Tuning a nanobody against a DUF5678 domain-containing protein

The surface this nanobody covers is a short helical stretch and the loops beside it on a DUF5678 domain-containing protein from Chloroflexota. All the structures and binding changes here are predictions from a computational model, and none is an experimental observation.

Target sequence: MSIQVVLDVPDEIYEQVEKLAVTTERDIADVLLETIARTFSPFPVDPNRSVMNQNVETYRELHAELVMTHLGQFVAICDGRLIDHDPDPVSLLQRVRTQYPEKVVLRRKVESVPEHQLQIRHPRIEAWK

Starting nanobody: QVQLQESGGGTVQPGGSLKLSCSAAPELTTPDYSLGWFRQAPGQEREFVAGINWGSGDTYYADSVKGRFTISRDNAMNAVYLQMNSVKAEDTAVYYCAALKLTRGYTPGKRKFYWGQGTQVTVSS

Here is the predicted structure of the unmutated complex.
């Protein structure tokens, strides 16, 4: 089963995808799908990107708990857990950089919903079909 | 064993009022807990609505409901209430009562979380 996603693609990005599609003799849709698949592939790509993806998933798993304890604050997520929080994002950043200088840390504001669904739209993609 | 039970859901007109109740087991209404309300409309992620720290009595609200909804508690009845005023179509959802045990330290994912079964609120003209 597949899920359809609609995205609004900026012209600059669309032009880059077109160039790659022509250069490699592929459809624009194939280039986009392969790029997405490589980003979320189980095979390793960028170790820092994989760690950040884990931190984002940790935030989503913890969201109900975080919103009932830290709503409106900024939180720092690393190593599968909340490592720090602060109402002030600058103070949080400074402490995280000082105490965890070699770690990939997710910092974000705790809001009432965990995340918005992604939508992609670009008129020229529809025309190419 | 039922730990949290919601009631008071139903149909209400835009601009109207509705009061939700959550009956909680006595062990969940202690200073070690925060209780609150979440909601979920079809096809959307669960959204925090309002919460109350049982020990301090401090209340917290999502921006979308501030000034319209009020959370309160009744220590004698082991109950949490959500007074919904000036309701909007966007408030249509299943409302869930939740309780979070606050533990010493903050190792997320190891705190005990309890959920009710939900009560439907429908705002329709």
């Amino acid at each position: 089963m597949s899920i359809q996603v609609v995205l609004d693609v900026p012209d600059e990005i669309y032009e880059q995808v077109e160039k790659l599609a022509v250069t490699t003799e592929r459809d624009i849709a194939d280039v986009l799908l392969e790029t997405i698949a490589r980003t979320f592939s189980p095979f390793p790509v960028d170790p820092n990107r994989s760690v950040m993806n884990q931190n984002v998933e940790t935030y989503r798993e913890l969201h109900a708990e975080l919103v009932m304890t830290h709503l409106g604050q900024f939180v720092a997520i690393c190593d599968g857990r909340l490592i720090d929080h602060d109402p002030d994002p600058v103070s949080l950043l400074q402490r995280v950089r000082t105490q965890y200088p070699e770690k990939v840390v997710l910092r974000r504001k705790v809001e009432s919903v965990p995340e918005h669904q992604l939508q992609i739209r670009h008129p020229r993609i529809e025309a190419w079909k | 064993q039922v730990q949290l039970q919601e009631s008071g859901g139903g149909t209400v007109q835009p601009g109207g009022s509705l009061k939700l109740s959550c009956s909680a087991a006595p062990e969940l209404t202690t200073p070690d807990y925060s209780l609150g309300w979440f909601r979920q409309a079809p096809g959307q992620e669960r959204e925090f609505v309002a919460g109350i720290n049982w020990g301090s009595g401090d209340t917290y609200y999502a921006d979308s409901v501030k000034g319209r909804f009020t959370i309160s508690r009744d220590n004698a009845m082991n109950a949490v209430y959500l007074q919904m005023n000036s309701v909007k179509a966007e408030d249509t959802a299943v409302y869930y009562c939740a309780a979070l045990k606050l533990t010493r330290g903050y190792t997320p994912g190891k705190r005990k979380f309890y959920w009710g079964q939900g009560t439907q609120v429908t705002v329709s003209s």

Numbering is sequential along each chain and follows no antibody scheme. At the start, nanobody framework residues F38, F48 and W115, with L100 and F113 from CDR3, surround the target's A64, E65, V67 and M68. Nanobody E47 and F48 lie along the target loop around S112, and E45 forms a salt bridge with target R60. CDR3 also holds target E65 through the backbone of G109 and a salt bridge from R111. Every change below is in the nanobody and is made on the best design so far.

The first variant is S34L+L102I. S34 in CDR1 only grazes target M68, and L102 in CDR3 only grazes target T69. Set against the starting design, this variant is a stronger predicted binder. L34 now rests against M68, while I102 has no consistent contact. Replacing a small polar side chain with leucine plausibly buries more of the greasy methionine, although the two changes come together and neither can take sole credit. Both are carried forward.

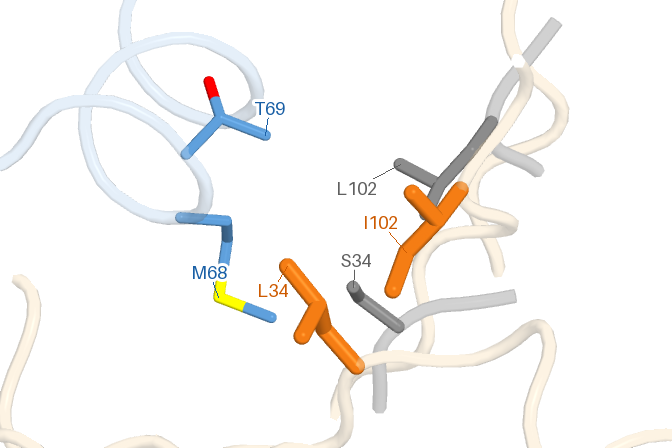
S34L+L102I near target M68 and T69, with old side chains in gray, new ones in orange and target residues in blue. The close-ups each come from a single predicted structure, whose polar contacts are dashed; the discussion ignores those that don't recur across predictions.

K112R changes a CDR3 lysine that has no lasting contact with the target. The nanobody ends up binding far worse in the prediction. The model cannot place this variant on the target reliably, and the contacts do not explain why such a conservative swap costs so much. K112 stays.

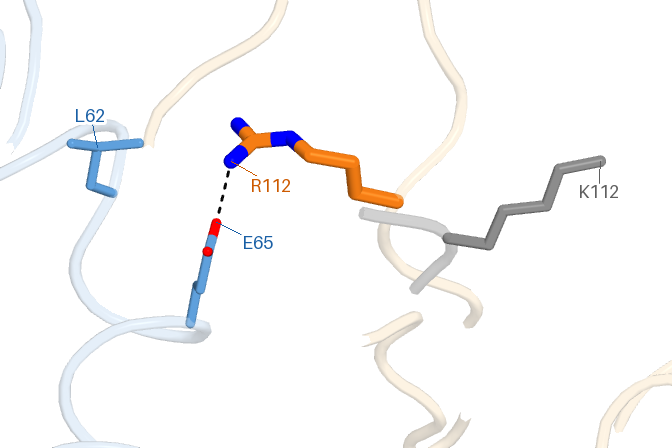
K112R, with target L62 and E65.

P108E replaces a CDR3 proline that sits against target L62 and R81. Under this change, predicted binding is far worse, and no dependable complex emerges. Glutamate might look like a partner for the arginine, but proline offers a nonpolar ring to the leucine and also restricts the loop backbone. Losing either property could outweigh any charge pairing, and the proline is kept.

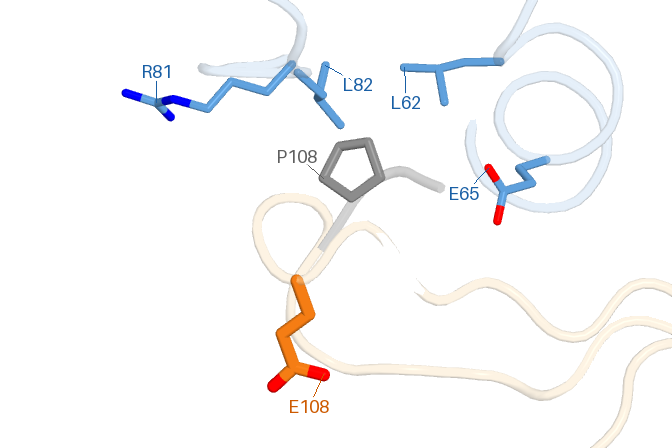
P108E laid onto the earlier design's pose, with target L62, E65, R81 and L82.

L34E alters the leucine that now rests on target M68. Compared with the best design so far, the L34E variant is expected to be a weaker binder. Its position on the target is uncertain, so there are no new contacts to read. A carboxylate is costly to strip of water and is probably a poor neighbor for methionine. This single change supports a nonpolar residue here, and L34 remains.

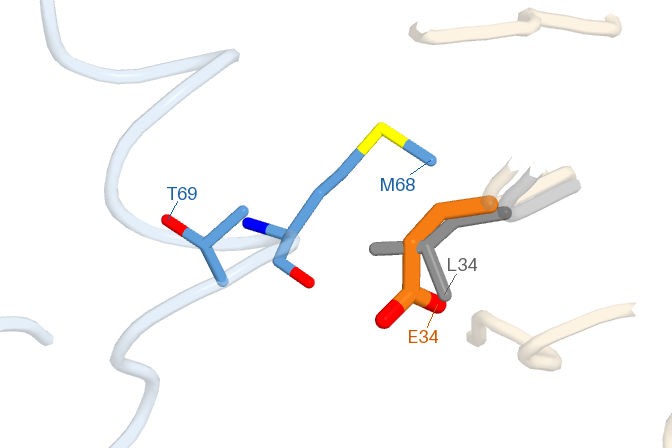
L34E, with target M68 and T69.

Y60A+L100W changes a CDR2 tyrosine that brushes target L71 and a CDR3 leucine that lies against target E65 and M68. With this pair, the modelled nanobody ends up binding far worse, and it has no clear docking arrangement. Tryptophan may be too large for the space leucine fills, or removing the tyrosine ring may take away support within the nanobody. The two effects cannot be separated, and both changes are dropped.

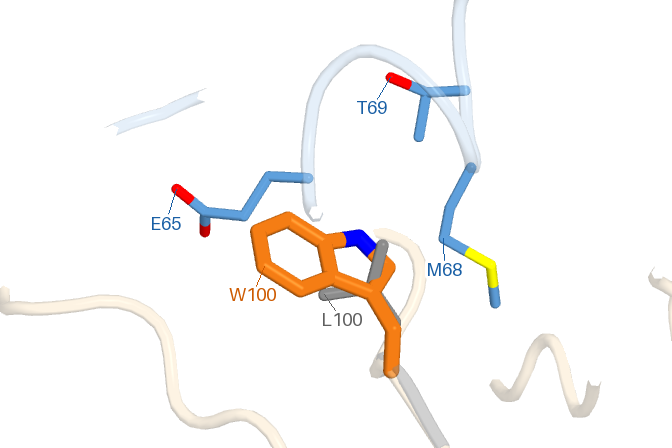
L100W laid onto the earlier design's pose, with target E65, M68 and T69.

R111P replaces a CDR3 arginine that, in the current design, leans on target E65. Under R111P, computed binding is far worse, with no trustworthy placement on the target. Proline removes a backbone NH and narrows the angles the chain can adopt, so it may distort the stretch of loop that presents G109 to target E65. The change is discarded.

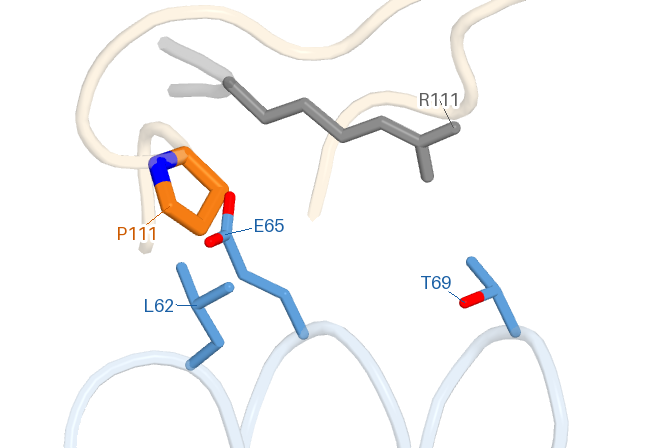
R111P laid onto the earlier design's pose, with target L62, E65 and T69.

L100F+P108L changes both the leucine against target E65 and M68 and the proline against target L62 and R81. This variant is a much weaker predicted binder than the best design so far, and the model settles on no convincing complex. Both new residues are hydrophobic, which suggests that greasiness alone is insufficient and that side-chain shape or loop geometry matters. Either change could be responsible, and neither is kept.

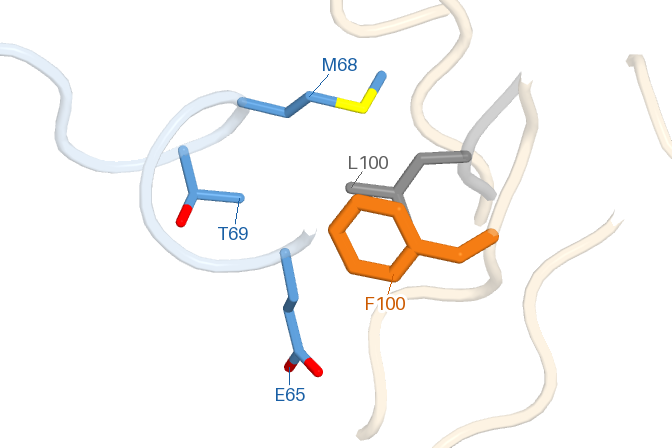
L100F, with target E65, M68 and T69.

L35F enlarges a CDR1 residue that is only just within reach of target M68. Here the nanobody ends up binding better, according to the model. F35 still makes only marginal contact with M68, while nanobody F48 loses its packing against M68 and nanobody P108 loses its contact with target R81. The contacts therefore do not explain the gain, though the ring might help organize the nanobody's own loops. L35F joins S34L+L102I in the best design so far.

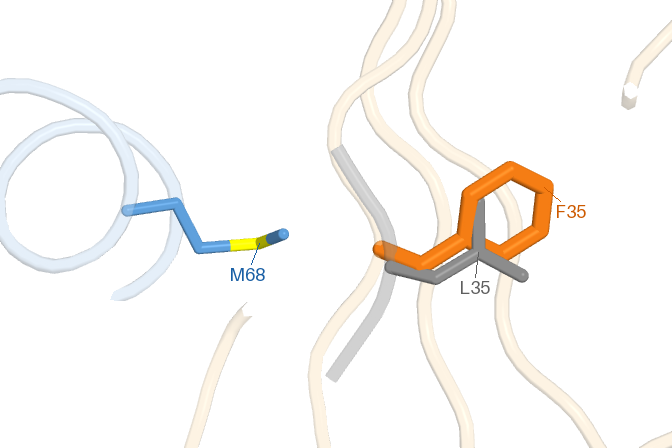
L35F, with target M68.

K112R now comes up on the design containing F35, where the lysine still has no regular partner on the target. Under K112R, predicted binding is essentially unaffected. The arginine finds no regular partner either. Elsewhere, nanobody L34 gains contact with target T69, and nanobody P108 loses contact with target L82. Taken with the earlier K112R result, this suggests that the effect of a change can depend on the surrounding sequence, though the contacts do not show how. The lysine is retained.

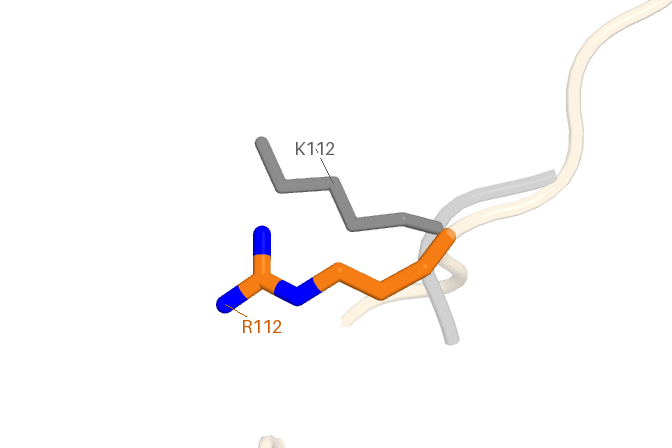
K112R, with the old binder laid onto the new pose and no target residue close enough to draw.

G109A adds a methyl group to the CDR3 glycine whose backbone hydrogen bonds to target E65. Set against the best design so far, the G109A variant is computed to be a weaker binder. A109 has no steady hold on the target, so the hydrogen bond is gone, and nanobody P108 comes away from target L82. Glycine allows backbone angles that alanine disfavors, and the turn probably needs that freedom to reach E65. Since the preceding variant loses the L82 contact at no evident cost, the hydrogen bond is the likelier explanation. G109 stays.

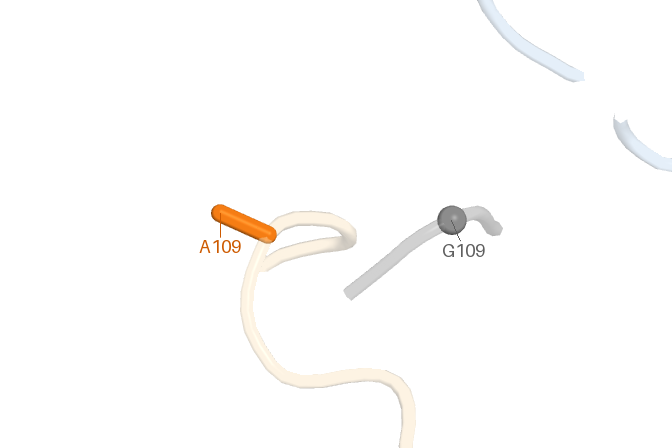
G109A, with the old binder laid onto the new pose and no target residue near enough to show.

L100N+Y106M changes the leucine against target E65 and M68, along with a CDR3 tyrosine that has no persistent target contact. With these two changes, the nanobody ends up with far worse predicted binding. N100 still meets M68 but no longer packs against E65, and M106 picks up target L82. A polar amide is probably a poor substitute for leucine in this snug spot, although losing the tyrosine may contribute too. Neither change is carried forward.

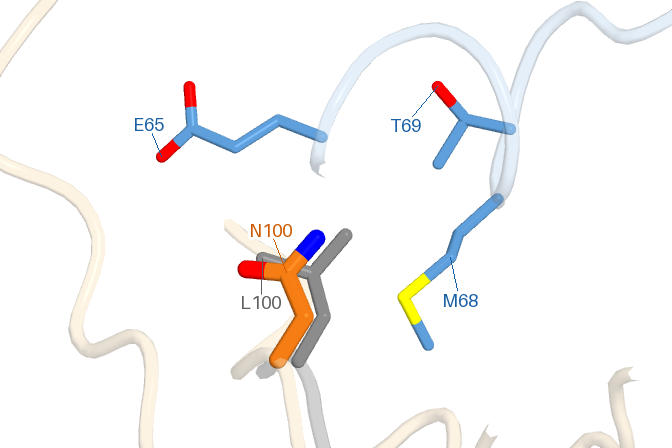
L100N, with target E65, M68 and T69.

G36K replaces a CDR1 glycine in glancing contact with target M68. Under G36K, modelled binding is far worse, and the binding orientation becomes uncertain. A light contact does not necessarily mean spare room. A long, charged lysine could crowd M68 or the nanobody residues around it, so the glycine's small size may be what suits the position. G36 is kept.

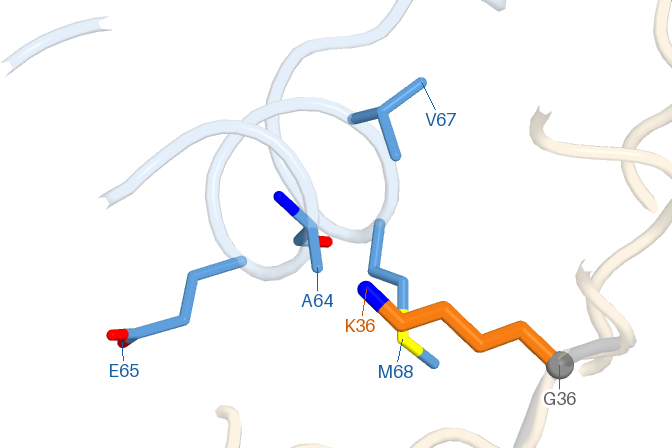
G36K laid onto the earlier design's pose, with target A64, E65, V67 and M68.

A98R changes an alanine at the base of CDR3 that also just reaches target M68. Relative to the best design so far, the A98R variant is expected to be a much weaker binder, and no reliable complex is found. The likely problem resembles that of G36K, with bulk and charge pushed into a tight, nonpolar site. A98 remains.

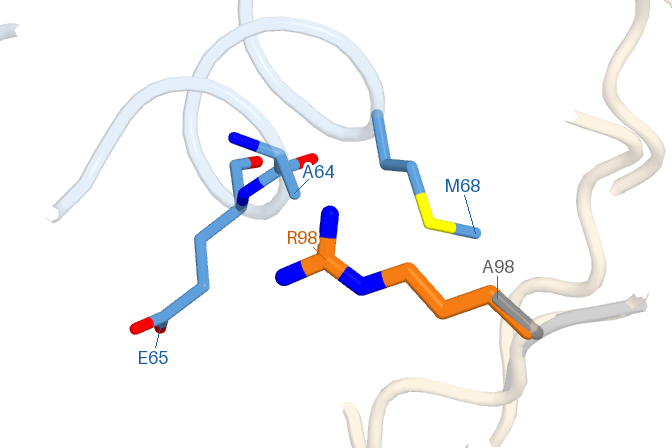
A98R laid onto the earlier design's pose, with target A64, E65 and M68.

R111S shortens the CDR3 arginine, which by now only skims target E65 and T69. With serine here, the nanobody ends up binding better in the prediction. S111 touches E65 only lightly, but nanobody Y106 gains a hydrogen bond to that glutamate. Removing a long side chain that was contributing little may give the tyrosine room to reach it. This also suggests that the trouble with R111P comes from proline itself more than from losing arginine. R111S is carried forward.

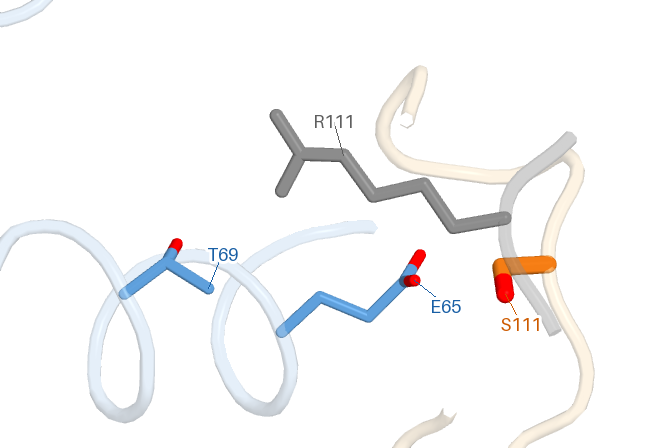
R111S, with target E65 and T69.

L100R changes the leucine against target E65 and M68, this time on its own. Under L100R, predicted binding is far worse. R100 still lies against both residues but forms no salt bridge with E65, and the neighboring loop contacts shift. Nanobody Y106 gains packing against target E65 and L82, nanobody P108 leaves target L66 and L82, and the G109 backbone loses its hydrogen bond to E65. Accommodating the longer, charged side chain seems to disturb the fit of CDR3, and L100 stays.

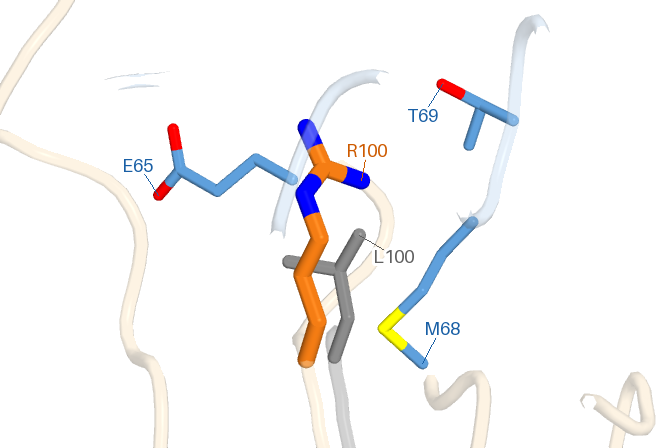
L100R, with target E65, M68 and T69.

The best design overall is S34L+L35F+L102I+R111S. It is predicted to bind far better than the starting nanobody, and its interface is modelled with confidence.

Final nanobody: QVQLQESGGGTVQPGGSLKLSCSAAPELTTPDYLFGWFRQAPGQEREFVAGINWGSGDTYYADSVKGRFTISRDNAMNAVYLQMNSVKAEDTAVYYCAALKITRGYTPGKSKFYWGQGTQVTVSS

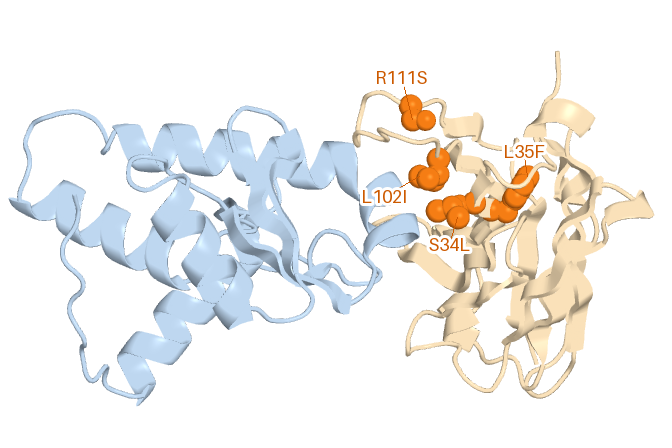
The whole final complex, with the target in pale blue, the nanobody in pale orange and the side chains that differ from the start as orange spheres.

What the predictions favor on this target is a close-fitting nonpolar cover over its A64, V67 and M68, supplied by leucines at nanobody positions 34 and 100 and the aromatic rings of F38, F48, F113 and W115. Phenylalanine is also preferred to leucine at position 35, for reasons the contacts leave open. At the edge, nanobody E45 pairs with target R60, E47 lies against target S112 and V113, and the backbones of nanobody F48 and G43 hydrogen bond to target S112 and Q117, respectively. No variant tests these framework positions.

Target E65 appears best served by hydrogen bonds from nanobody Y106 and the backbone of G109, with a small serine nearby at 111 and a proline at 108 resting on target L62, L66 and L82. The predictions argue against charged side chains around target M68, whether at nanobody position 34, 36, 98 or 100, and every variant that replaces L100 fares much worse. They also argue against changes likely to reshape the CDR3 turn, such as replacing P108 or G109 or putting proline at 111.